Mutating a nanobody against the crAss001_48 related protein

The surface this nanobody covers on the crAss001_48 related protein of Limosilactobacillus oris is largely helical, with one helix rich in acidic residues and another carrying lysines. The structures and binding outcomes here all come from a prediction model, not from measurement.

Target sequence: MSAKETVNDFIQGVKAGKYEVVASTVDTFSGQPEFTFTVNVKKDLELLERLEDEFNDLSEKRERLDRFMSKNVFAGLSQEERYAMFRQHDGMTDYMVALNKRIELIKKRSIQQF

Starting nanobody: QVQLQESGGGLVQAGGSLRLSCTVSGRTYINRANGWFRQAAGKGREFVAAMSLSSGTTYHTDSVKGRFTISKDSAKNTMYLQMNSLKPEDTAVYYCAHFNLVDDDPNLIVLTNWGQGTQVTVSS

Computed backbone of the complex, before any changes:
Amino acid sequence: MSAKETVNDFIQGVKAGKYEVVASTVDTFSGQPEFTFTVNVKKDLELLERLEDEFNDLSEKRERLDRFMSKNVFAGLSQEERYAMFRQHDGMTDYMVALNKRIELIKKRSIQQF
Amino acid sequence: QVQLQESGGGLVQAGGSLRLSCTVSGRTYINRANGWFRQAAGKGREFVAAMSLSSGTTYHTDSVKGRFTISKDSAKNTMYLQMNSLKPEDTAVYYCAHFNLVDDDPNLIVLTNWGQGTQVTVSS
């Protein structure tokens, strides 16, 4: 890949939101301009979004389980099946806690200066 | 991916009012906030106001407190910024955004999604 193609790919990545330019400088002391760009590589932002997707989906599923467990049909299930559903709900809650912690850690290392 | 579209910008006299709208479509995330940033010509983008989606808590930068109010209409998937007592210093492009606050602190922002912007111009 030529240098021109590399620069074009970077520009397209910035336009598409793959890269975020958070600082830029130019230095002319060498007799030629040197441009320095500080970029936030959106690999972490992509992971953040995937974890947020998973958290949303799990939250919706747990809410549906909560609504079912409030119904008369649930109370009529066997004790064994009711216990399994309580265990499922607890597992979903623990998973959501863990996902939230991972999300918060990525947020903290992704803070942007304005 | 979330899509955001601003509307309601325009030219207004100092002391006047405008209401900006932001239609939010696509995938949104419950742990984020929706809010507004602005960018005056030749300056960096600055935080204006936000509402946490999970708590409904609102945040405003000091320069707009008491003058700007953020609100939403969940049935229309629309967020609003009511801007009263407008000053020439409020002249900027206003962007709505779907973004993250760290520790519910409006100074600790991860900005990921924002709209095209709408121009607000406040004349003397």
């Amino acid at each position: 890949m030529s240098a021109k193609e590399t620069v074009n790919d970077f520009i397209q990545g910035v336009k598409a939101g793959k890269y975020e330019v958070v600082a830029s400088t130019v230095d002319t002391f060498s007799g030629q301009p040197e441009f320095t760009f500080t970029v936030n590589v959106k690999k972490d932002l992509e992971l953040l979004e995937r974890l947020e997707d998973e958290f949303n989906d799990l939250s919706e599923k747990r809410e549906r389980l909560d609504r079912f467990m409030s119904k008369n049909v649930f109370a009529g299930l066997s004790q064994e099946e009711r216990y399994a559903m309580f265990r499922q709900h607890d597992g979903m809650t623990d998973y959501m806690v863990a996902l939230n912690k991972r999300i918060e850690l990525i947020k903290k290392r992704s803070i942007q200066q304005f | 991916q979330v899509q955001l579209q601003e509307s309601g910008g325009g030219l207004v006299q100092a002391g006047g009012s405008l209401r900006l709208s932001c239609t939010v479509s696509g995938r949104t995330y419950i742990n984020r906030a929706n809010g507004w940033f602005r960018q005056a010509a030749g300056k960096g983008r600055e935080f204006v106001a936000a509402m946490s989606l999970s708590s409904g808590t609102t945040y405003h930068t000091d320069s707009v407190k008491g003058r700007f109010t953020i609100s939403k209409d969940s049935a229309k998937n629309t967020m609003y910024l009511q801007m009263n007592s407008l000053k020439p210093e409020d002249t900027a492009v206003y962007y709505c955004a779907h973004f993250n606050l760290v520790d519910d602190d409006p100074n600790l922002i991860v900005l990921t999604n924002w709209g095209q912007g709408t121009q607000v111009t406040v004349s003397s």

Numbering is sequential along each chain, with no antibody scheme. At the start, the binder's CDR1 lies along the target's acidic helix, from E49 to D57, while CDR3 reaches target K107, I111 and the C-terminal tail. Each mutant is built on the current lead, and every mutation is in the binder.

The first mutant combines V102→E and I109→H in CDR3. V102 rests against target K107, K108 and I111, while I109 pairs its backbone with target Q112 and leans on F114. The variant is a drop, predicted to bind worse. The model cannot place it reliably. Both mutations make a hydrophobic contact polar, which may cost more than a glutamate gains near lysines.

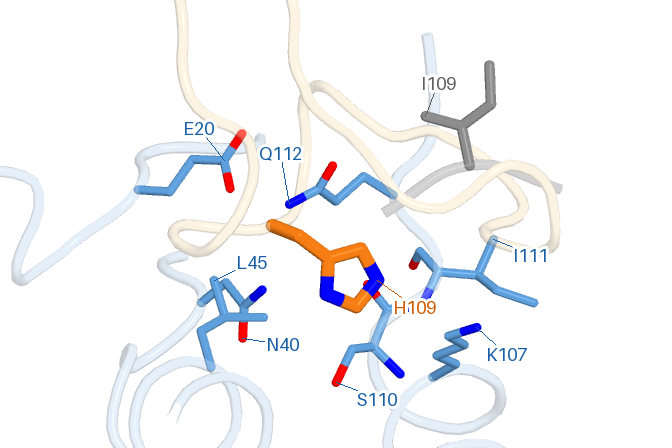
I109→H laid onto the earlier pose near target K107, S110, I111 and Q112, with the old side chain gray, the new one orange and target residues blue. Throughout, dashed lines are the polar contacts of just the one model drawn; only those that persist from model to model count as bonds in the text.

T28→I changes a CDR1 residue whose backbone hydrogen-bonds to target N56. Engineered into the current lead, it tightens predicted binding and is carried forward. I28 keeps that bond. Elsewhere, binder L101 gains a backbone hydrogen bond to target K107 and binder D103 a salt bridge to K108, while binder L111 lets go of target Q112 and F114. The isoleucine adds no contact itself, so its effect is presumably indirect.

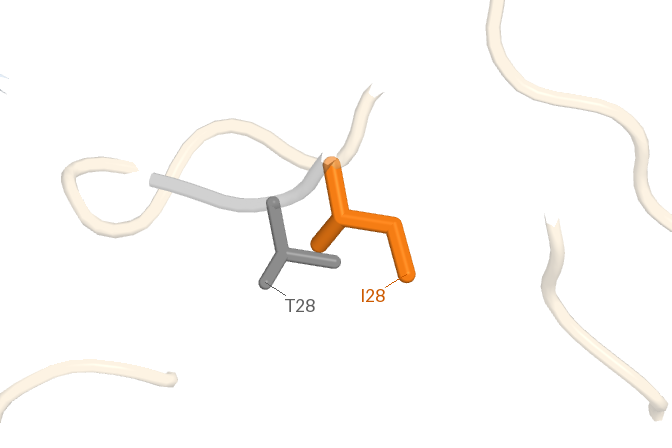
T28→I, with no target residue close enough to draw.

Next come R32→H in CDR1 and T112→L in CDR3. R32 forms a salt bridge with target E52, and T112 only grazes target K15 and A16. Per the model, binding moves sharply downward, and no dependable pose emerges. Histidine is shorter than arginine and mostly uncharged, so the salt bridge is the likelier casualty, though the leucine may contribute.

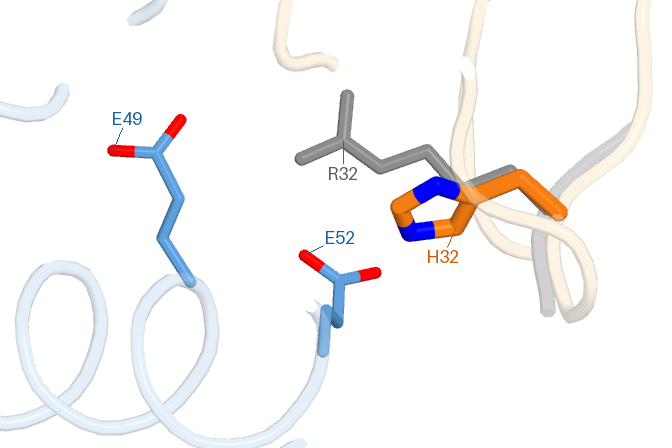
R32→H laid onto the earlier pose, beside target E49 and E52.

S54→G alters a CDR2 residue with no lasting target contact, and comes with V102→L, where the valine sits against target K107, K108 and I111. The substitutions enhance predicted affinity, and both join the lead. G54 stays out of contact, L102 touches K108 and I111, and the pose shifts. Binder framework residue R45 now pairs backbones with target S24, and binder I109 meets target V22 and hydrogen-bonds through its backbone to N40, although the D103 salt bridge goes. Reaching the target's strands plausibly explains the gain, but neither mutation can be credited alone.

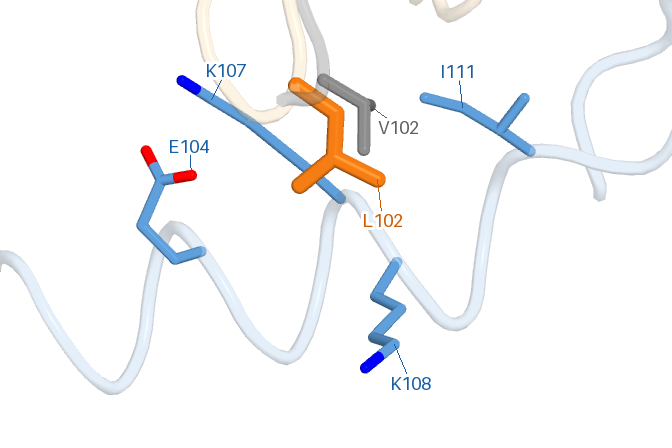
V102→L, with the old binder laid onto the new pose, near target E104, K107, K108 and I111.

N107→D and I109→A both fall in CDR3. The backbone of N107 hydrogen-bonds to target Q113, and I109 makes those contacts with target V22 and N40. With both in place, the binder is predicted to underperform the current lead badly. Its position becomes uncertain. Alanine probably leaves V22 uncovered, and the added negative charge could hurt too.

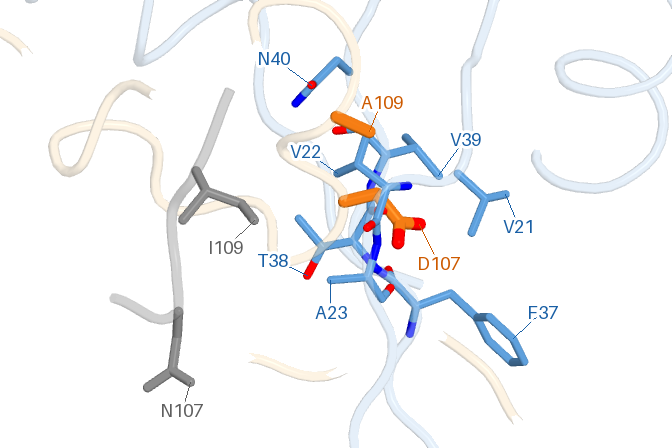
I109→A and N107→D laid onto the earlier pose, near target V22, A23, T38 and N40.

G54→A, still away from the target, is paired with L108→R, which replaces a CDR3 leucine lying against target I111. This variant is a drop, with far worse predicted binding. A54 makes no regular contact, and R108 merely brushes target K108 and I111. A positive charge seems a poor fit between an isoleucine and a lysine, though the alanine could also constrain CDR2.

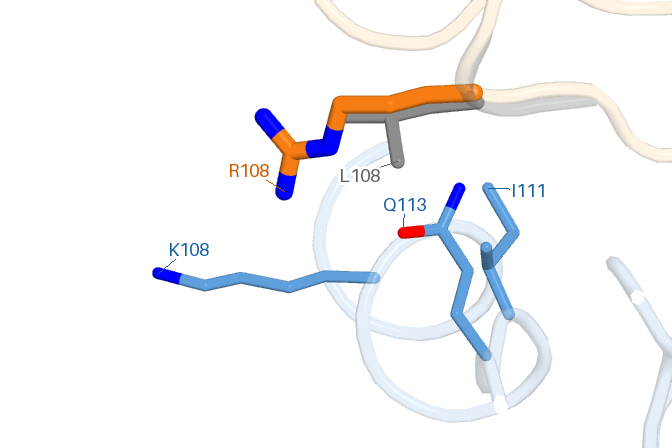
L108→R near target K108, I111 and Q113.

L101→F changes a CDR3 residue that engages target K107 through a backbone hydrogen bond. Put into the current lead, it loosens predicted binding. The bond survives, and binder R32 gains packing against target E52. However, binder R45 loses target S24, L108 loses I111, and I109 loses V22. The side chain may help set the loop's shape, with the consequences showing up at other positions.

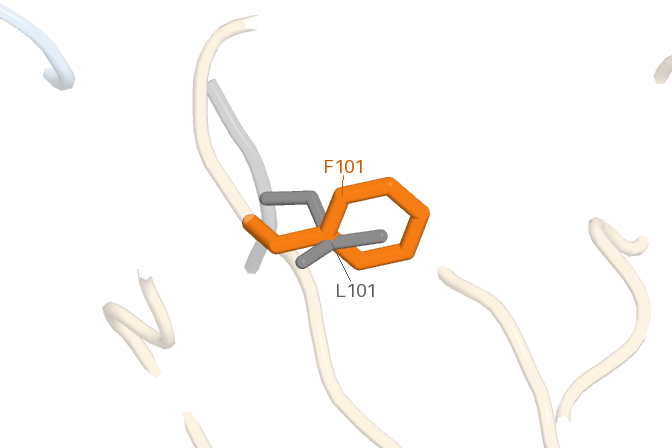
L101→F, with no target residue near enough to show.

N107→F and L108→Y put aromatic rings where the asparagine's backbone bonds to target Q113 and the leucine covers I111. Modelled binding moves steeply downward. F107 lies against Q113 without the hydrogen bond, and Y108 hardly reaches I111. Two rigid rings may be too bulky for this part of the loop to seat properly.

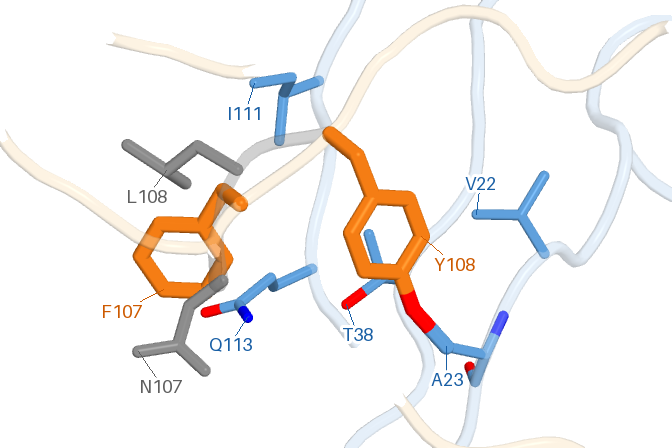
L108→Y and N107→F near target V22, T38, I111 and Q113.

The next mutant carries N100→T and V110→R in CDR3. N100 hydrogen-bonds to target E52 and K107, linking the helices, and also rests on K107. V110 nestles among target N40, L48 and I111. The substitutions greatly reduce predicted affinity, leaving no trustworthy pose. Threonine may be too short to make the link, and arginine brings a long, charged chain into a mostly hydrophobic spot. Either could be enough.

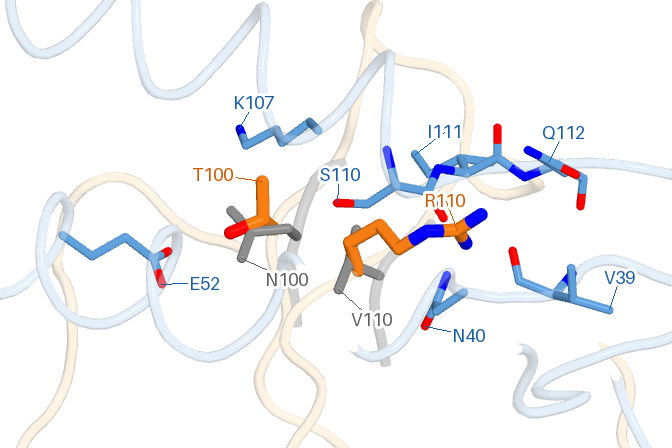
V110→R and N100→T laid onto the earlier pose, near target N40, E52, K107 and I111.

R32→Q changes only the arginine that pairs with target E52. With it in place, the binder is expected to fall far short of the current lead, and the model finds no settled placement. Glutamine can hydrogen-bond but has no charge and less reach. As a lone mutation, it gives good grounds to infer that the salt bridge anchors CDR1.

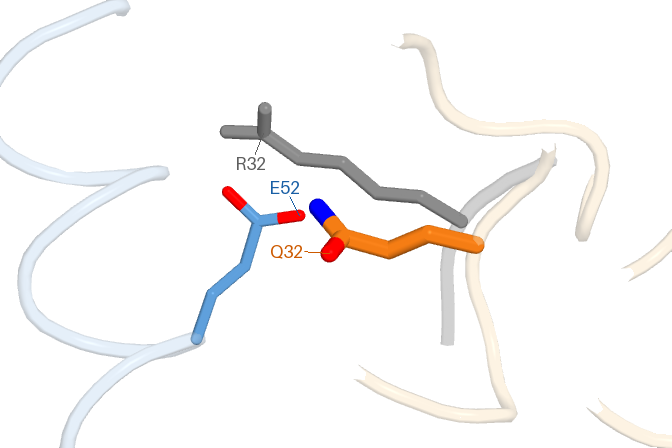
R32→Q laid onto the earlier pose, beside target E52.

I30→R arrives with V110→F. In CDR1, I30 lies against target F55 and bonds through its backbone to N56, while V110 occupies the space by target N40, L48 and I111. The variant is another drop, predicted to bind much worse, and has no reliable pose. Arginine is probably a poor substitute on the hydrophobic contact with F55, and phenylalanine may overfill a space that suits valine.

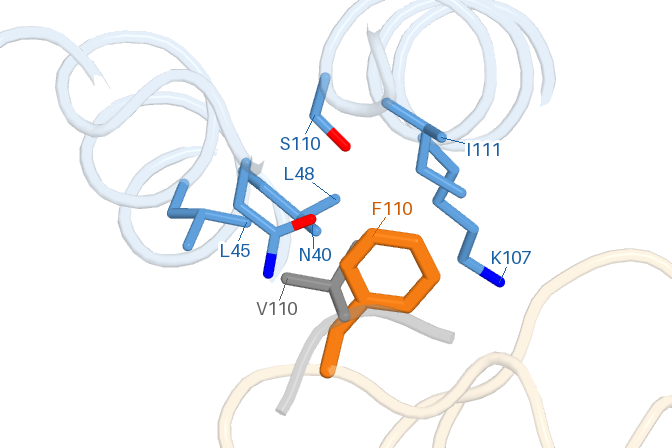
V110→F near target N40, L45, L48 and I111.

Y29→D replaces a CDR1 tyrosine that hydrogen-bonds to target E49 and D53 and lies across E52 and D53. Engineered into the current lead, it severely loosens predicted binding. The model cannot dock this mutant with confidence. Aspartate gives up both the ring and the hydroxyl donor, and probably adds repulsion from the surrounding carboxylates.

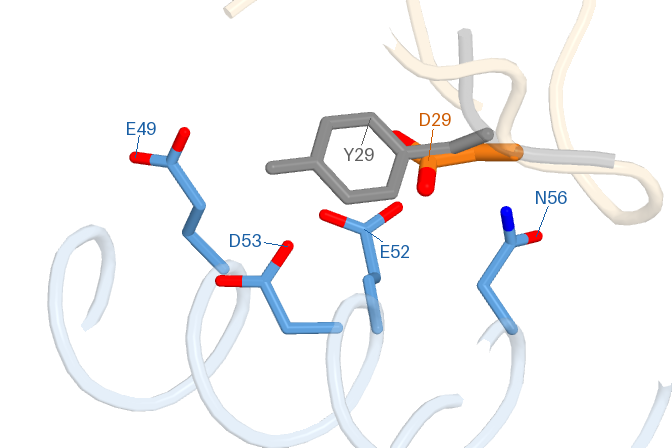
Y29→D laid onto the earlier pose, among target E49, E52, D53 and N56.

Y29→V changes the same tyrosine on the acidic helix, alongside L111→F in CDR3, where the leucine touches target V22 and its backbone bonds to N40. Per the model, binding moves far downward, again without a dependable pose. Valine adds no charge, so losing the tyrosine may be harmful in itself, but the larger residue at 111 confounds that reading.

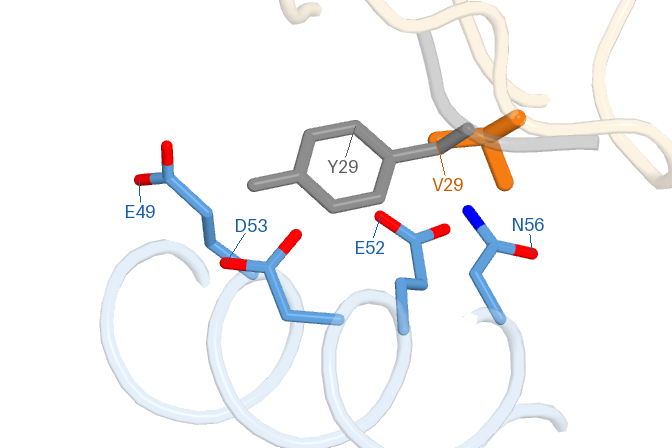
Y29→V near target E49, E52, D53 and N56.

L102→P and V110→N alter the leucine against target K108 and I111 and the valine by target N40, L48 and I111. These substitutions cut predicted affinity heavily, and the placement is unresolved. Proline could distort the loop, while asparagine puts a polar group against hydrophobic neighbors. Every replacement of V110 has had a companion mutation, so its apparent intolerance is only suggestive.

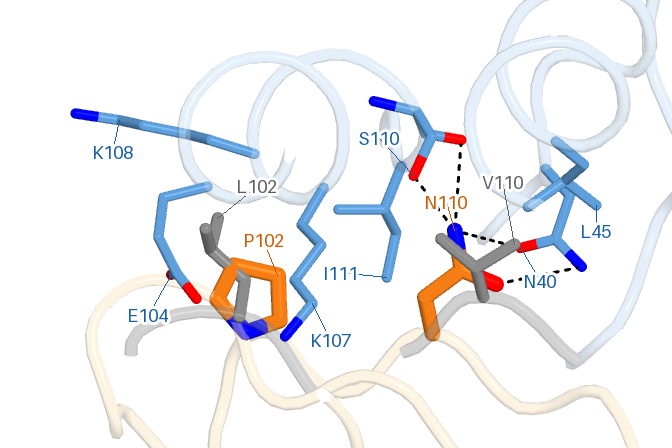
V110→N and L102→P near target N40, K107, K108 and I111.

I30→W swaps the isoleucine that contacts target F55 and N56 for the largest aromatic residue. With it in place, the binder is predicted to trail the current lead by a wide margin. W30 loses F55 and the backbone hydrogen bond, only skimming N56. Hydrophobicity alone seems insufficient here, and the side chain probably has to be compact enough for the backbone to stay close.

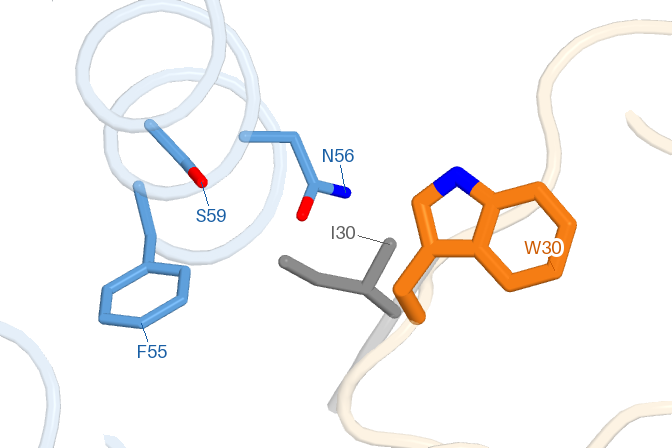
I30→W near target F55, N56 and S59.

L101→S is combined with L108→Y. The first leucine bonds through its backbone to target K107, and the second rests on I111. The variant is a drop, with worse predicted binding. S101 keeps the bond, but Y108 has no consistent contact. Binder R45, I109 and V110 also lose their contacts with target S24, V22 and N40, respectively. This resembles L101→F and would fit a shaping role for L101, although the tyrosine may share the blame.

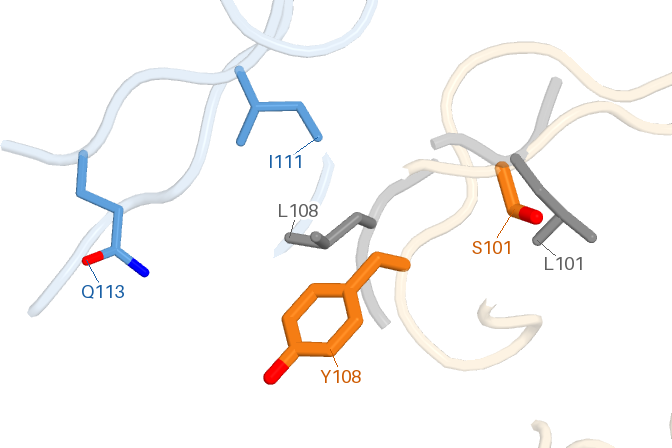
L108→Y and L101→S, with target I111 and Q113.

L108→M and T112→P change the CDR3 residues resting on target I111 and L45, respectively. Built into the current lead, they tighten predicted binding, and both are kept. M108 reaches target Q113 as well as I111, and P112 lies against target V22. Flexible, uncharged methionine may follow this surface better than arginine or tyrosine, and proline may stiffen the end of the loop. Their separate contributions are unknown.

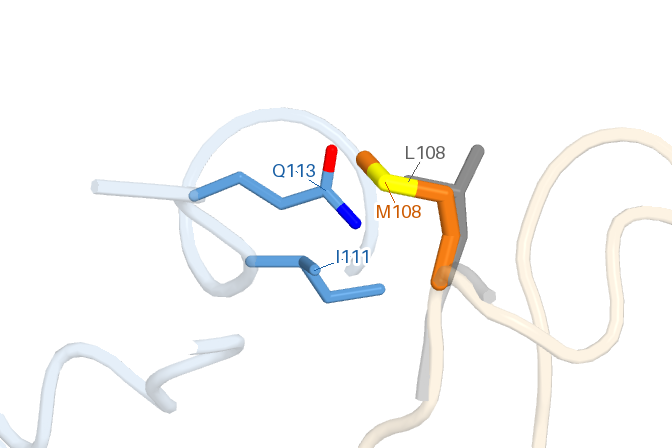
L108→M beside target I111 and Q113.

Y29→A and R32→E both face the acidic helix. Y29 now lies along target E49, E52, D53 and N56 and hydrogen-bonds to D53, while R32 holds its salt bridge to E52. Modelled binding moves sharply downward, with no credible pose. Alanine removes the ring and glutamate likely repels E52, in keeping with the earlier losses at both positions.

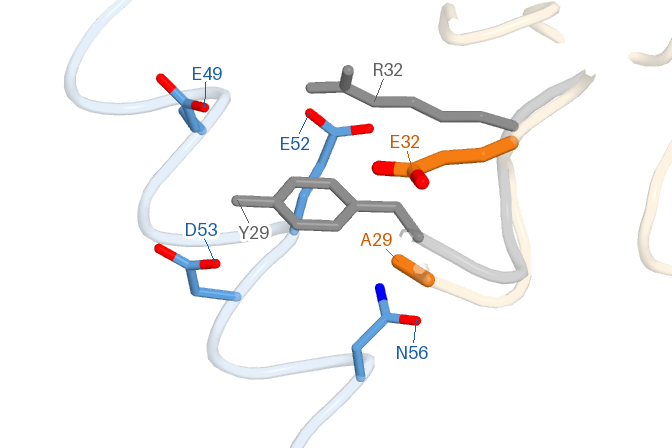
Y29→A and R32→E laid onto the earlier pose, near target E49, E52, D53 and N56.

The best design overall carries T28→I, S54→G, V102→L, L108→M and T112→P. It is predicted to bind far better than the starting nanobody, with a confidently modelled interface.

Final nanobody: QVQLQESGGGLVQAGGSLRLSCTVSGRIYINRANGWFRQAAGKGREFVAAMSLGSGTTYHTDSVKGRFTISKDSAKNTMYLQMNSLKPEDTAVYYCAHFNLLDDDPNMIVLPNWGQGTQVTVSS

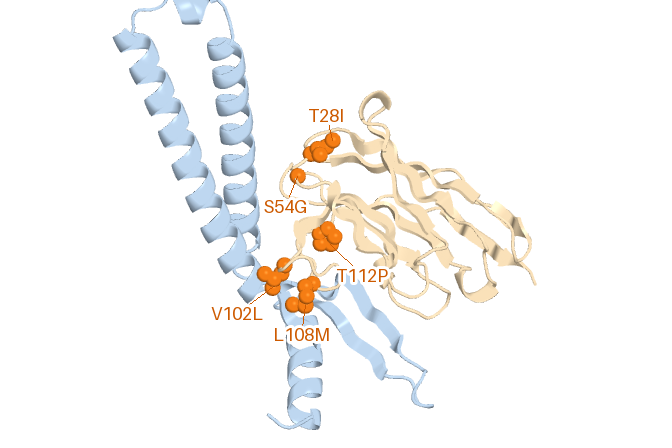
The final complex, with the target pale blue, the binder pale orange and side chains that differ from the start as orange spheres.

On the target's acidic helix, the predictions favor arginine at binder position 32 for E52, tyrosine at 29 across E49 to N56, and a compact hydrophobe such as isoleucine at 30 against F55. Single mutations support all three. Binder R27, salt-bridged to target D53 and D57, and N31, hydrogen-bonded to E52 and N56, also contribute contacts but are untested.

In CDR3, they favor N100 linking target E52 and K107, leucine at 101, and nonaromatic hydrophobes beyond it: binder L102 against target K108, M108 against I111 and Q113, I109 and P112 against V22, and V110 and L111 near L48. Backbone hydrogen bonds to target S24, T38 and N40 complete the interface. Most of this CDR3 evidence comes from paired mutations, so it is less certain position by position. The predictions argue against removing the positive charge or adding acidic residues opposite the acidic helix, putting charged or polar side chains on the hydrophobic contacts, and introducing large aromatic rings at binder positions 30, 101, 108 or 110.